How does an antibody grip a largely helical surface where greasy and polar side chains lie side by side? This site, on a PAS domain-containing protein from Salipaludibacillus neizhouensis, mixes leucines, isoleucines and a tyrosine with a histidine, asparagines and charged groups. A binder must cover the nonpolar patches while offering partners to the polar atoms it takes away from water.

Target sequence: MDISCKKILKENKNYYQSFYQYNPDAILSFDLAGIILNGNESVENLTGYSIRELRGSRLNSLVIEEIDSNLLHYLLIKAEEGLIENTKVAIRNKSGERVELAIQTAPLFVNDDVIGIYGILKG

Starting antibody Fv: VH: EVQLVQSGAEVKKPGESLKISCQAFGYRFIRYFIEWIRQMPGQGLEWIGLIDPLDSKTNYNENFKGQATLSADKSSSTAYLQWSSLKASDTAMYFCARQDYLDMYSRSLKYWGQGTMVTVSS VL: DVVMTQTPLSLPVTPGEPASISCTSGQSVSDEYGDSLLHWYLQKPGQSPKLLIYKISNRHSGVPDRFSGSGSGTDFTLKISRVEAEDVGVYFCSQLKGNKSTFGQGTKLEIK

In silico complex, binder last:
Amino acid sequence: MDISCKKILKENKNYYQSFYQYNPDAILSFDLAGIILNGNESVENLTGYSIRELRGSRLNSLVIEEIDSNLLHYLLIKAEEGLIENTKVAIRNKSGERVELAIQTAPLFVNDDVIGIYGILKG
Amino acid sequence: EVQLVQSGAEVKKPGESLKISCQAFGYRFIRYFIEWIRQMPGQGLEWIGLIDPLDSKTNYNENFKGQATLSADKSSSTAYLQWSSLKASDTAMYFCARQDYLDMYSRSLKYWGQGTMVTVSS
Amino acid sequence: DVVMTQTPLSLPVTPGEPASISCTSGQSVSDEYGDSLLHWYLQKPGQSPKLLIYKISNRHSGVPDRFSGSGSGTDFTLKISRVEAEDVGVYFCSQLKGNKSTFGQGTKLEIK
Repeated sequence: MDISCKKILKENKNYYQSFYQYNPDAILSFDLAGIILNGNESVENLTGYSIRELRGSRLNSLVIEEIDSNLLHYLLIKAEEGLIENTKVAIRNKSGERVELAIQTAPLFVNDDVIGIYGILKG
Repeated sequence: EVQLVQSGAEVKKPGESLKISCQAFGYRFIRYFIEWIRQMPGQGLEWIGLIDPLDSKTNYNENFKGQATLSADKSSSTAYLQWSSLKASDTAMYFCARQDYLDMYSRSLKYWGQGTMVTVSS
Repeated sequence: DVVMTQTPLSLPVTPGEPASISCTSGQSVSDEYGDSLLHWYLQKPGQSPKLLIYKISNRHSGVPDRFSGSGSGTDFTLKISRVEAEDVGVYFCSQLKGNKSTFGQGTKLEIK
């Protein structure tokens, strides 16, 4: 195994960070209370909000005002069951434009426990 | 088992206040709205309102605004109905019920508490 | 908000005969997805209400085939093709538009 390859494999964190951060699809995560945990660079491009502005905010009060509380609860229930859901959402970007997107939601695991959900947003 | 357990029956005088509880068991309390409904003796169901335990947002029946107050305590998985300045006409069985999902867009009241009889008499 | 009117309020029925209960809303109960959250509940004597029919015509799990729901717009019907003794109780229609529920007055079904 080449020394260059061994270094890359040992820096496994950098692989996952690169895949996440530079993914062309927007990736946004929330906890089980619907509080935004994180998002990649594509989320910032899509929404016009920085991750600093988004982190700690409630999802349906800042970015995705058209996810009603019922849909959020449904997605959280399905994530706790380990299920992937596909639906449509609308976001309102920082400049006030409404954008309809497909979202795929999936459970966010840490040590086999569901701690939230993440969503992949596709325009 | 999903279960809603309400506080016991109460006998009140006109002008007194009411606080009844609805404790949730067998599920994650913040996942589902709790609705409150009352039933006067021999009569039908009157919707009082609902609460989202996640953020405490409420919707009330306009006829009961200013009288009914809904709250939720996440730490005890308990919803509360408070009623100010009771009248004899507030004599009723008071129910809590969990708003449940049948599919992504369908919701209904599948799980009901056992009811709390409140009698208001002089 | 949305007024729900049931008829009849009292329904004595001979066992084995059909029964029909009407529910009329004062305004449309359709949500923004085109769905009507119009449900039917049965409250047996001494019990809490139980879900019977959801979204106009869908039977809840365990509900016998003799129960059916229909309707559109503002006019809805619950039918029992052959009434049985265990069907005794009070039937309520309900709607949930904008997360504001209303109930009909109830129809008391009794065996003659």

All structures and outcomes here are computed by a model, and none is measured. Residues are numbered sequentially along each chain, not by an antibody convention. Each step mutates the incumbent, the best design so far, and is judged against it.

Step 1. What does Q to H at heavy-chain position 99, in CDR-H3, do?

Prediction: The modelled interface deteriorates, and the starting design stays. Glutamine hydrogen-bonds to target N70, which histidine only grazes. Heavy-chain Y101 loses its bond to the backbone of that asparagine, and light-chain N99 loses its bond to the residue too. New light-chain contacts with target I67 and D68 apparently cannot repay the disrupted network.

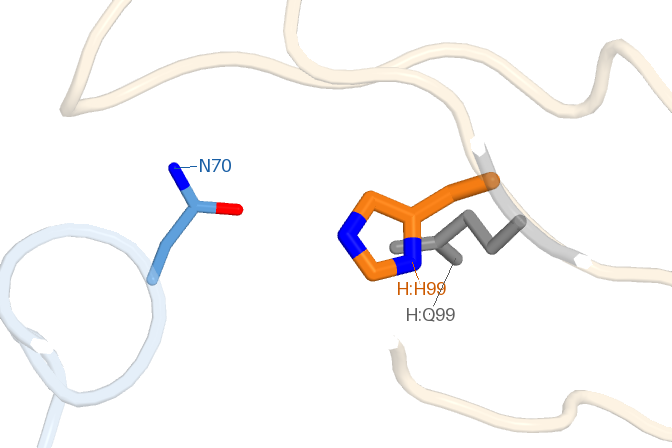
Q to H at heavy-chain position 99 beside target N70, with the old side chain gray, the new one orange and target residues blue. Throughout, dashed lines are the polar contacts of just the one model drawn; the text follows the consensus of the predictions, so the two can differ.

Step 2. How does D to E at heavy-chain position 103, in CDR-H3, fare?

Prediction: The variant is far inferior by the score and is dropped. Aspartate only brushes target Y74, yet with glutamate, one methylene longer, the model cannot place the antibody reliably. The contacts do not explain this.

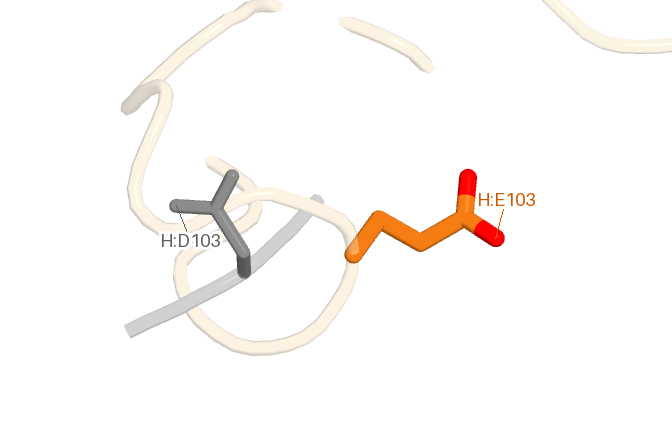
D to E at heavy-chain position 103, with the variant laid onto the earlier design's pose.

Step 3. What about M to L at neighbouring heavy-chain position 104?

Prediction: This mutation is predicted to weaken binding greatly and is not kept. Methionine lies against target L71, Y74 and T87, while leucine yields no dependable complex. Both are nonpolar, so leucine's branched shape may be the difficulty.

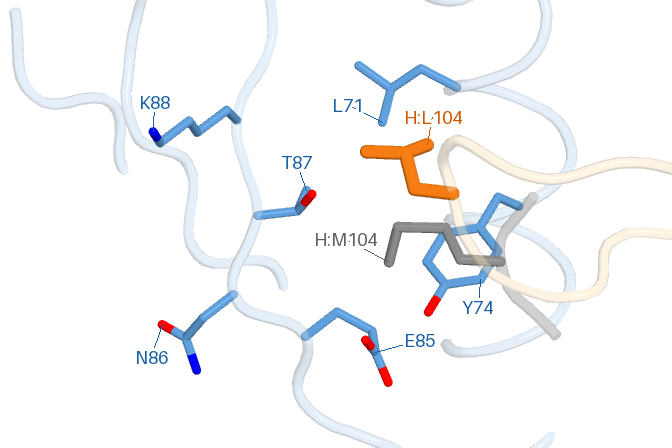
M to L at heavy-chain position 104, near target L71, Y74 and T87.

Step 4. What follows from D to W at heavy-chain position 55, in CDR-H2?

Prediction: The modelled interface improves, making this the incumbent. Aspartate scarcely reaches target R58 and S69, whereas tryptophan rests against target R58 and N60. Its broad ring probably covers surface that a small carboxylate cannot. Elsewhere, light-chain E32 gains contact with target I67, and heavy-chain F33 loses contact with target S69.

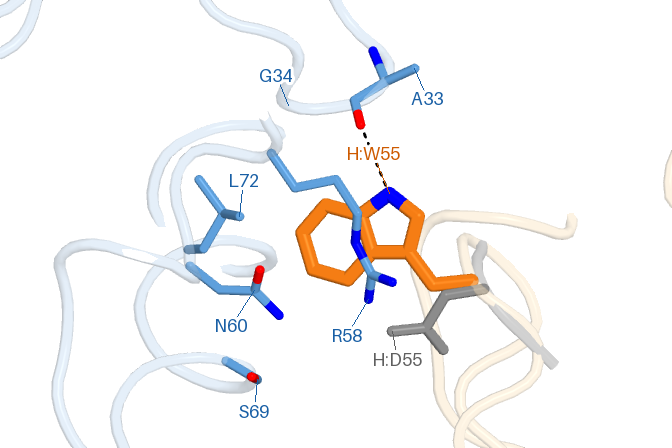
D to W at heavy-chain position 55, near target R58, N60, S69 and L72.

Step 5. What happens with M to P at heavy-chain position 104?

Prediction: The predicted effect is about neutral, so the incumbent stands. Proline keeps the contact with target Y74 but gives up L71 and T87, while heavy-chain Y105 gains a hydrogen bond to the backbone of target K88. Gain and loss may cancel.

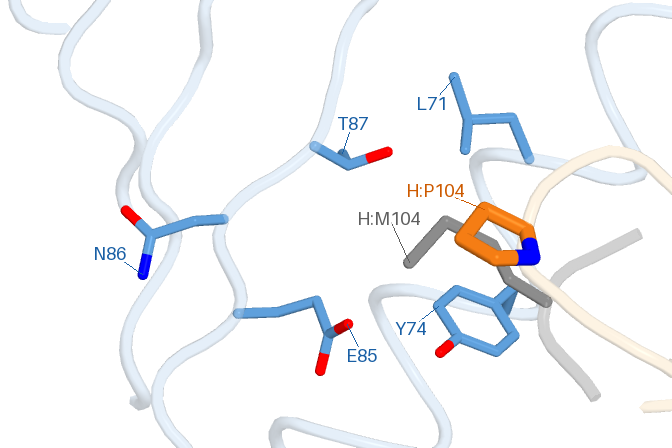
M to P at heavy-chain position 104, near target L71, Y74 and T87.

Step 6. How does the design respond to N to Y at light-chain position 99, in CDR-L3?

Prediction: It is predicted to bind much more weakly, and asparagine stays. Tyrosine trades the hydrogen bond to target N70 for packing against target E66 and a bond to its backbone. In this pose, a small polar partner for N70 seems worth more.

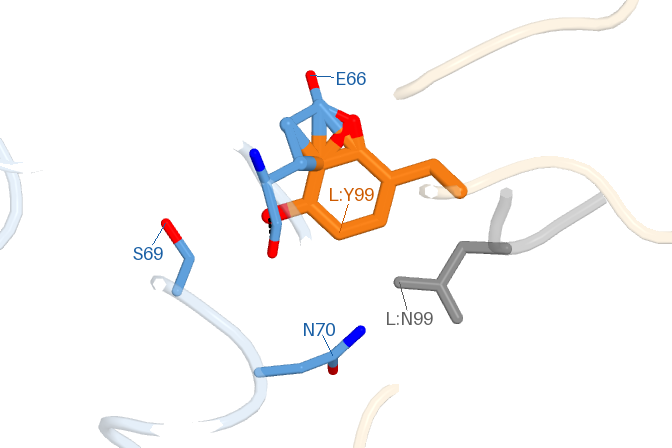
N to Y at light-chain position 99, near target E66, S69 and N70.

Step 7. What comes of combining heavy-chain F to A at position 33, W to D at position 55 and M to E at position 104?

Prediction: The modelled interface deteriorates sharply, and the set is discarded. In the incumbent, these side chains cover target N70 and H73, R58 and N60, and L71, Y74 and T87, respectively. The variant has no trustworthy placement. Lost packing and added negative charge are plausible causes, but no single mutation can be blamed.

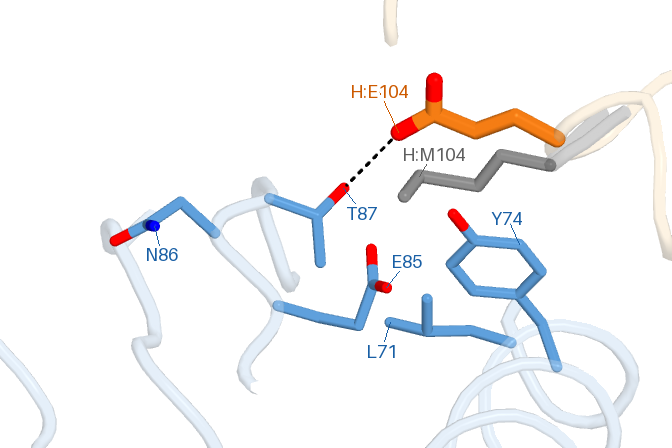
M to E at heavy-chain position 104, near target L71, Y74 and T87.

Step 8. And heavy-chain R to H at position 31, Y to W at position 32 and R to H at position 107, together?

Prediction: The predicted effect is strongly negative, and the incumbent holds. In CDR-H1, R31 forms a salt bridge with target E80, bonds to the backbone of target L32 and lies along target L76 and I77. Heavy-chain Y32 also meets I77, and heavy-chain R107 meets target N70. The variant's docking is uncertain. Histidine, shorter and mostly neutral, is unlikely to replace the salt bridge, though the three effects cannot be separated.

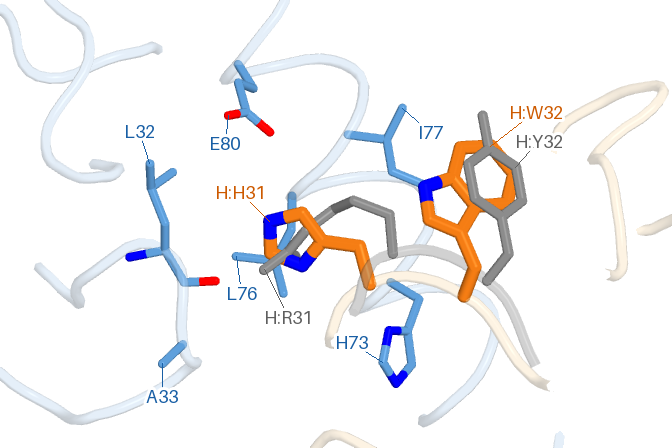
Heavy-chain R to H at position 31 and Y to W at position 32, near target L32, L76, I77 and E80.

Step 9. What results from heavy-chain R to S at position 31, Y to F at position 32 and Y to T at position 101?

Prediction: By the score this combination is far inferior, and it is set aside. Besides altering the same CDR-H1 pair, it removes a CDR-H3 tyrosine that bonds to the backbone of target N70 and spans N70, Y74 and I77. No reliable arrangement emerges. Serine and threonine may lack the reach, but neither is tested alone.

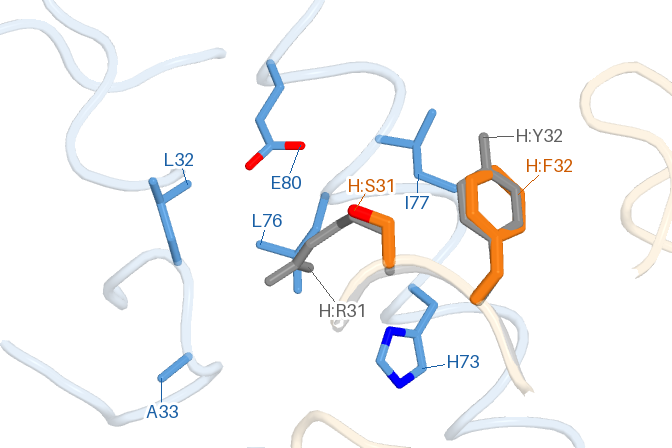
Heavy-chain R to S at position 31 and Y to F at position 32, laid onto the earlier design's pose near target L76, I77 and E80.

Step 10. What does L to F at heavy-chain position 54, in CDR-H2, bring?

Prediction: Binding is predicted to weaken greatly, so leucine remains. Either side chain contacts target A33 and H73. With phenylalanine, however, heavy-chain F33 loses target H73 and light-chain E32 loses target I67, suggesting that the larger ring disturbs the wider fit.

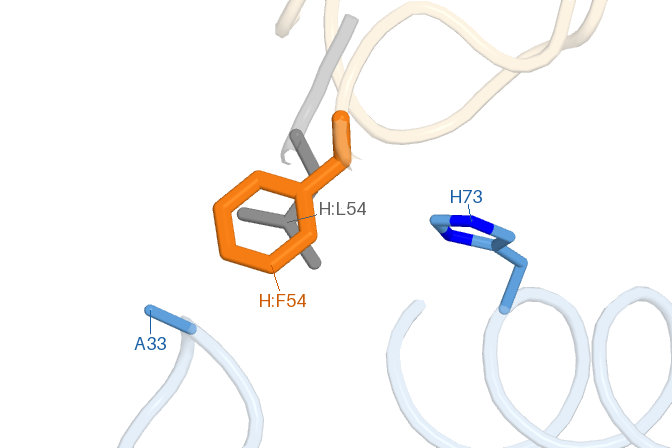
L to F at heavy-chain position 54, beside target A33 and H73.

Step 11. How about D to Y at heavy-chain position 52, in the same loop?

Prediction: The mutation has a large negative predicted effect and is rejected. Aspartate sits against target H73 and hydrogen-bonds to it, a natural pairing of carboxylate and imidazole. Tyrosine leaves the complex unresolved, perhaps because its bulk cannot preserve that geometry.

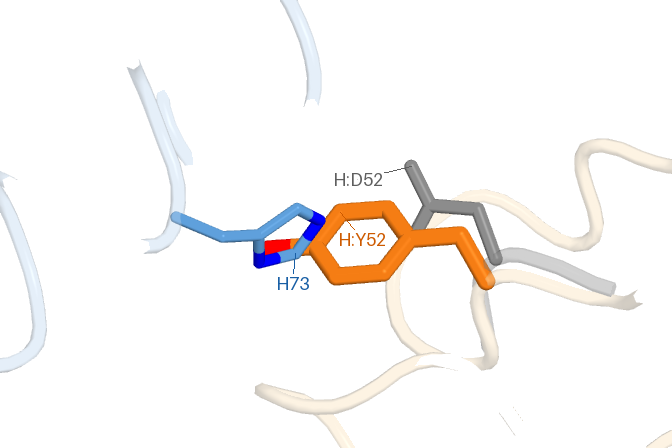
D to Y at heavy-chain position 52, laid onto the earlier design's pose beside target H73.

Step 12. What is the effect of Y to S at heavy-chain position 32?

Prediction: The variant is predicted to bind far more weakly, and tyrosine is retained. Its ring leans on target I77, while with serine the model settles on no convincing orientation. A small polar group probably cannot cover that nonpolar surface.

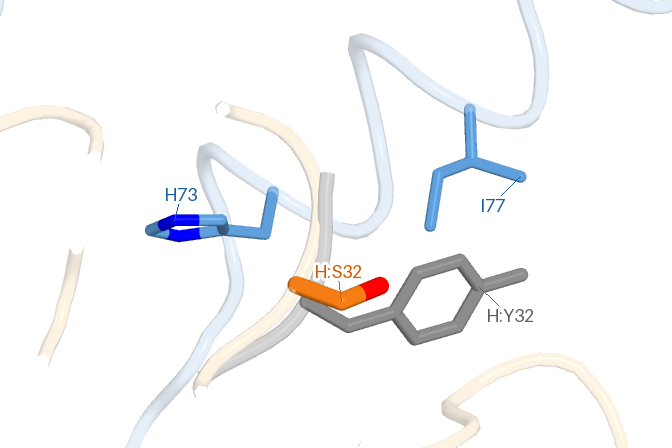
Y to S at heavy-chain position 32, near target H73 and I77.

Step 13. What comes of heavy-chain F to Q at position 33, W to L at position 55 and M to P at position 104, together?

Prediction: The combination is superior by the score and becomes the incumbent. The pose shifts. Glutamine only skims target S69, N70 and H73, where phenylalanine pressed against the latter two. Leucine keeps tryptophan's contacts with target R58 and N60 and adds L72. Proline, like methionine, meets target Y74 and T87, and its backbone now hydrogen-bonds to target N70 and the backbone of L71.

Elsewhere in the heavy chain, the D103 backbone bonds to target N70, Y105 bonds to the backbone of target K88, and Y101 reaches target H73. Heavy-chain Q99 and Y101 lose their bonds to N70, and heavy-chain R28 loses packing with target E80. Backbone bonds seem to take over from side-chain bonds, but the credit belongs to the whole set, and proline alone is about neutral in step 5.

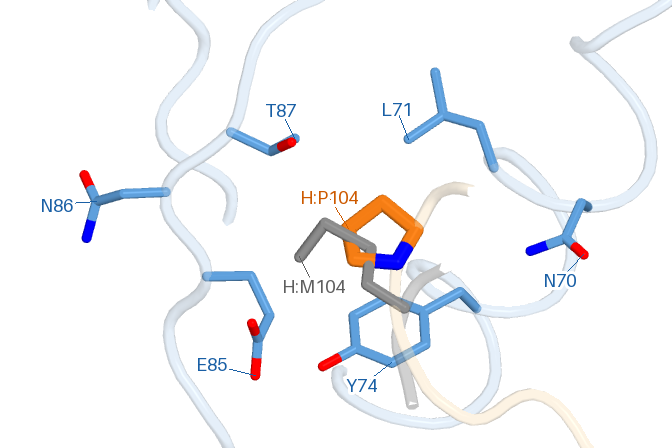
M to P at heavy-chain position 104, near target N70, L71, Y74 and T87.

Step 14. Where does Q to V at heavy-chain position 99 lead?

Prediction: This mutation is predicted to strengthen binding and is carried forward. Neither residue holds a steady target contact here, so unlike in step 1, there is no bond to target N70 to lose. Heavy-chain Q33 gains packing against target H73, which suggests an indirect effect on loop shape.

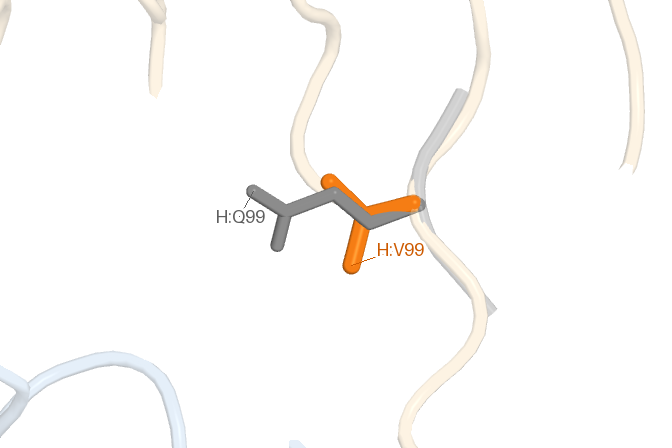
Q to V at heavy-chain position 99.

Step 15. What does G to P at light-chain position 98, in CDR-L3, do?

Prediction: The score is essentially unchanged, and the incumbent stays. Glycine grazes target E66 and proline grazes target N70, so neither appears to contribute much.

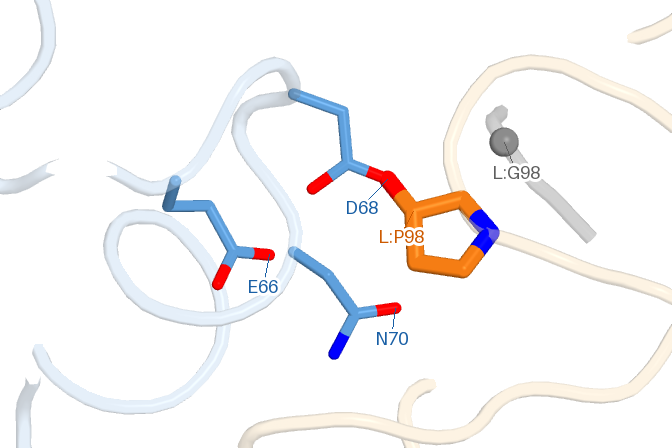
G to P at light-chain position 98, with the old binder laid onto the new pose near target E66, D68 and N70.

The best design overall comes from step 14 and is predicted to bind far more tightly than the start. It carries heavy-chain F to Q at position 33, D to L at position 55, Q to V at position 99 and M to P at position 104.

Final sequence: VH: EVQLVQSGAEVKKPGESLKISCQAFGYRFIRYQIEWIRQMPGQGLEWIGLIDPLLSKTNYNENFKGQATLSADKSSSTAYLQWSSLKASDTAMYFCARVDYLDPYSRSLKYWGQGTMVTVSS VL: DVVMTQTPLSLPVTPGEPASISCTSGQSVSDEYGDSLLHWYLQKPGQSPKLLIYKISNRHSGVPDRFSGSGSGTDFTLKISRVEAEDVGVYFCSQLKGNKSTFGQGTKLEIK

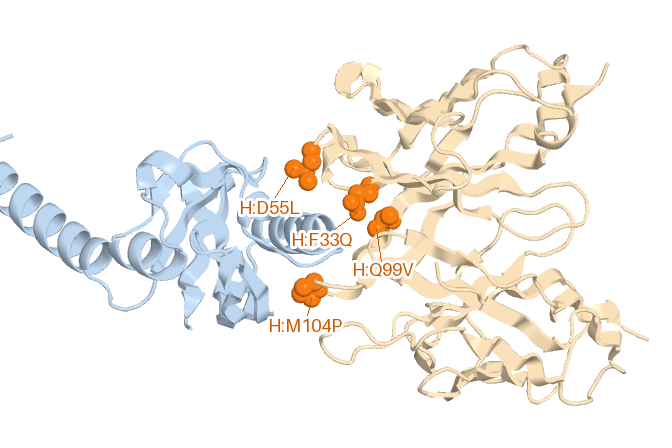
The whole final complex, with the target pale blue, the binder pale orange and side chains that differ from the start as orange spheres.

What does this target want from a binder? The predictions favor an interface carried mainly by the heavy chain. In CDR-H1, they favor arginines at 28 and 31 facing target E80, and an aromatic ring at 32 over target I77. In CDR-H2, they favor aspartate at 52 and leucine at 54 around target H73, with a sizeable nonpolar residue at 55 against target R58. In CDR-H3, they favor tyrosine at 101 across target N70, H73, Y74 and I77. Proline at 104 suits the shifted pose, together with heavy-chain Q33, which bonds to target S69, heavy-chain V99, and heavy-chain Y105 against target I67, L71 and K88. The final model also shows salt bridges from heavy-chain K57 to target D68 and from light-chain E32 to target R98, neither tested directly.

The predictions disfavor aromatic bulk at heavy-chain 52 or 54 and at light-chain 99, a small residue at heavy-chain 32, and stripping target N70 of hydrogen-bond partners without supplying others. They also caution against assuming that a conservative mutation is safe, as glutamate at heavy-chain 103 and leucine at 104 show.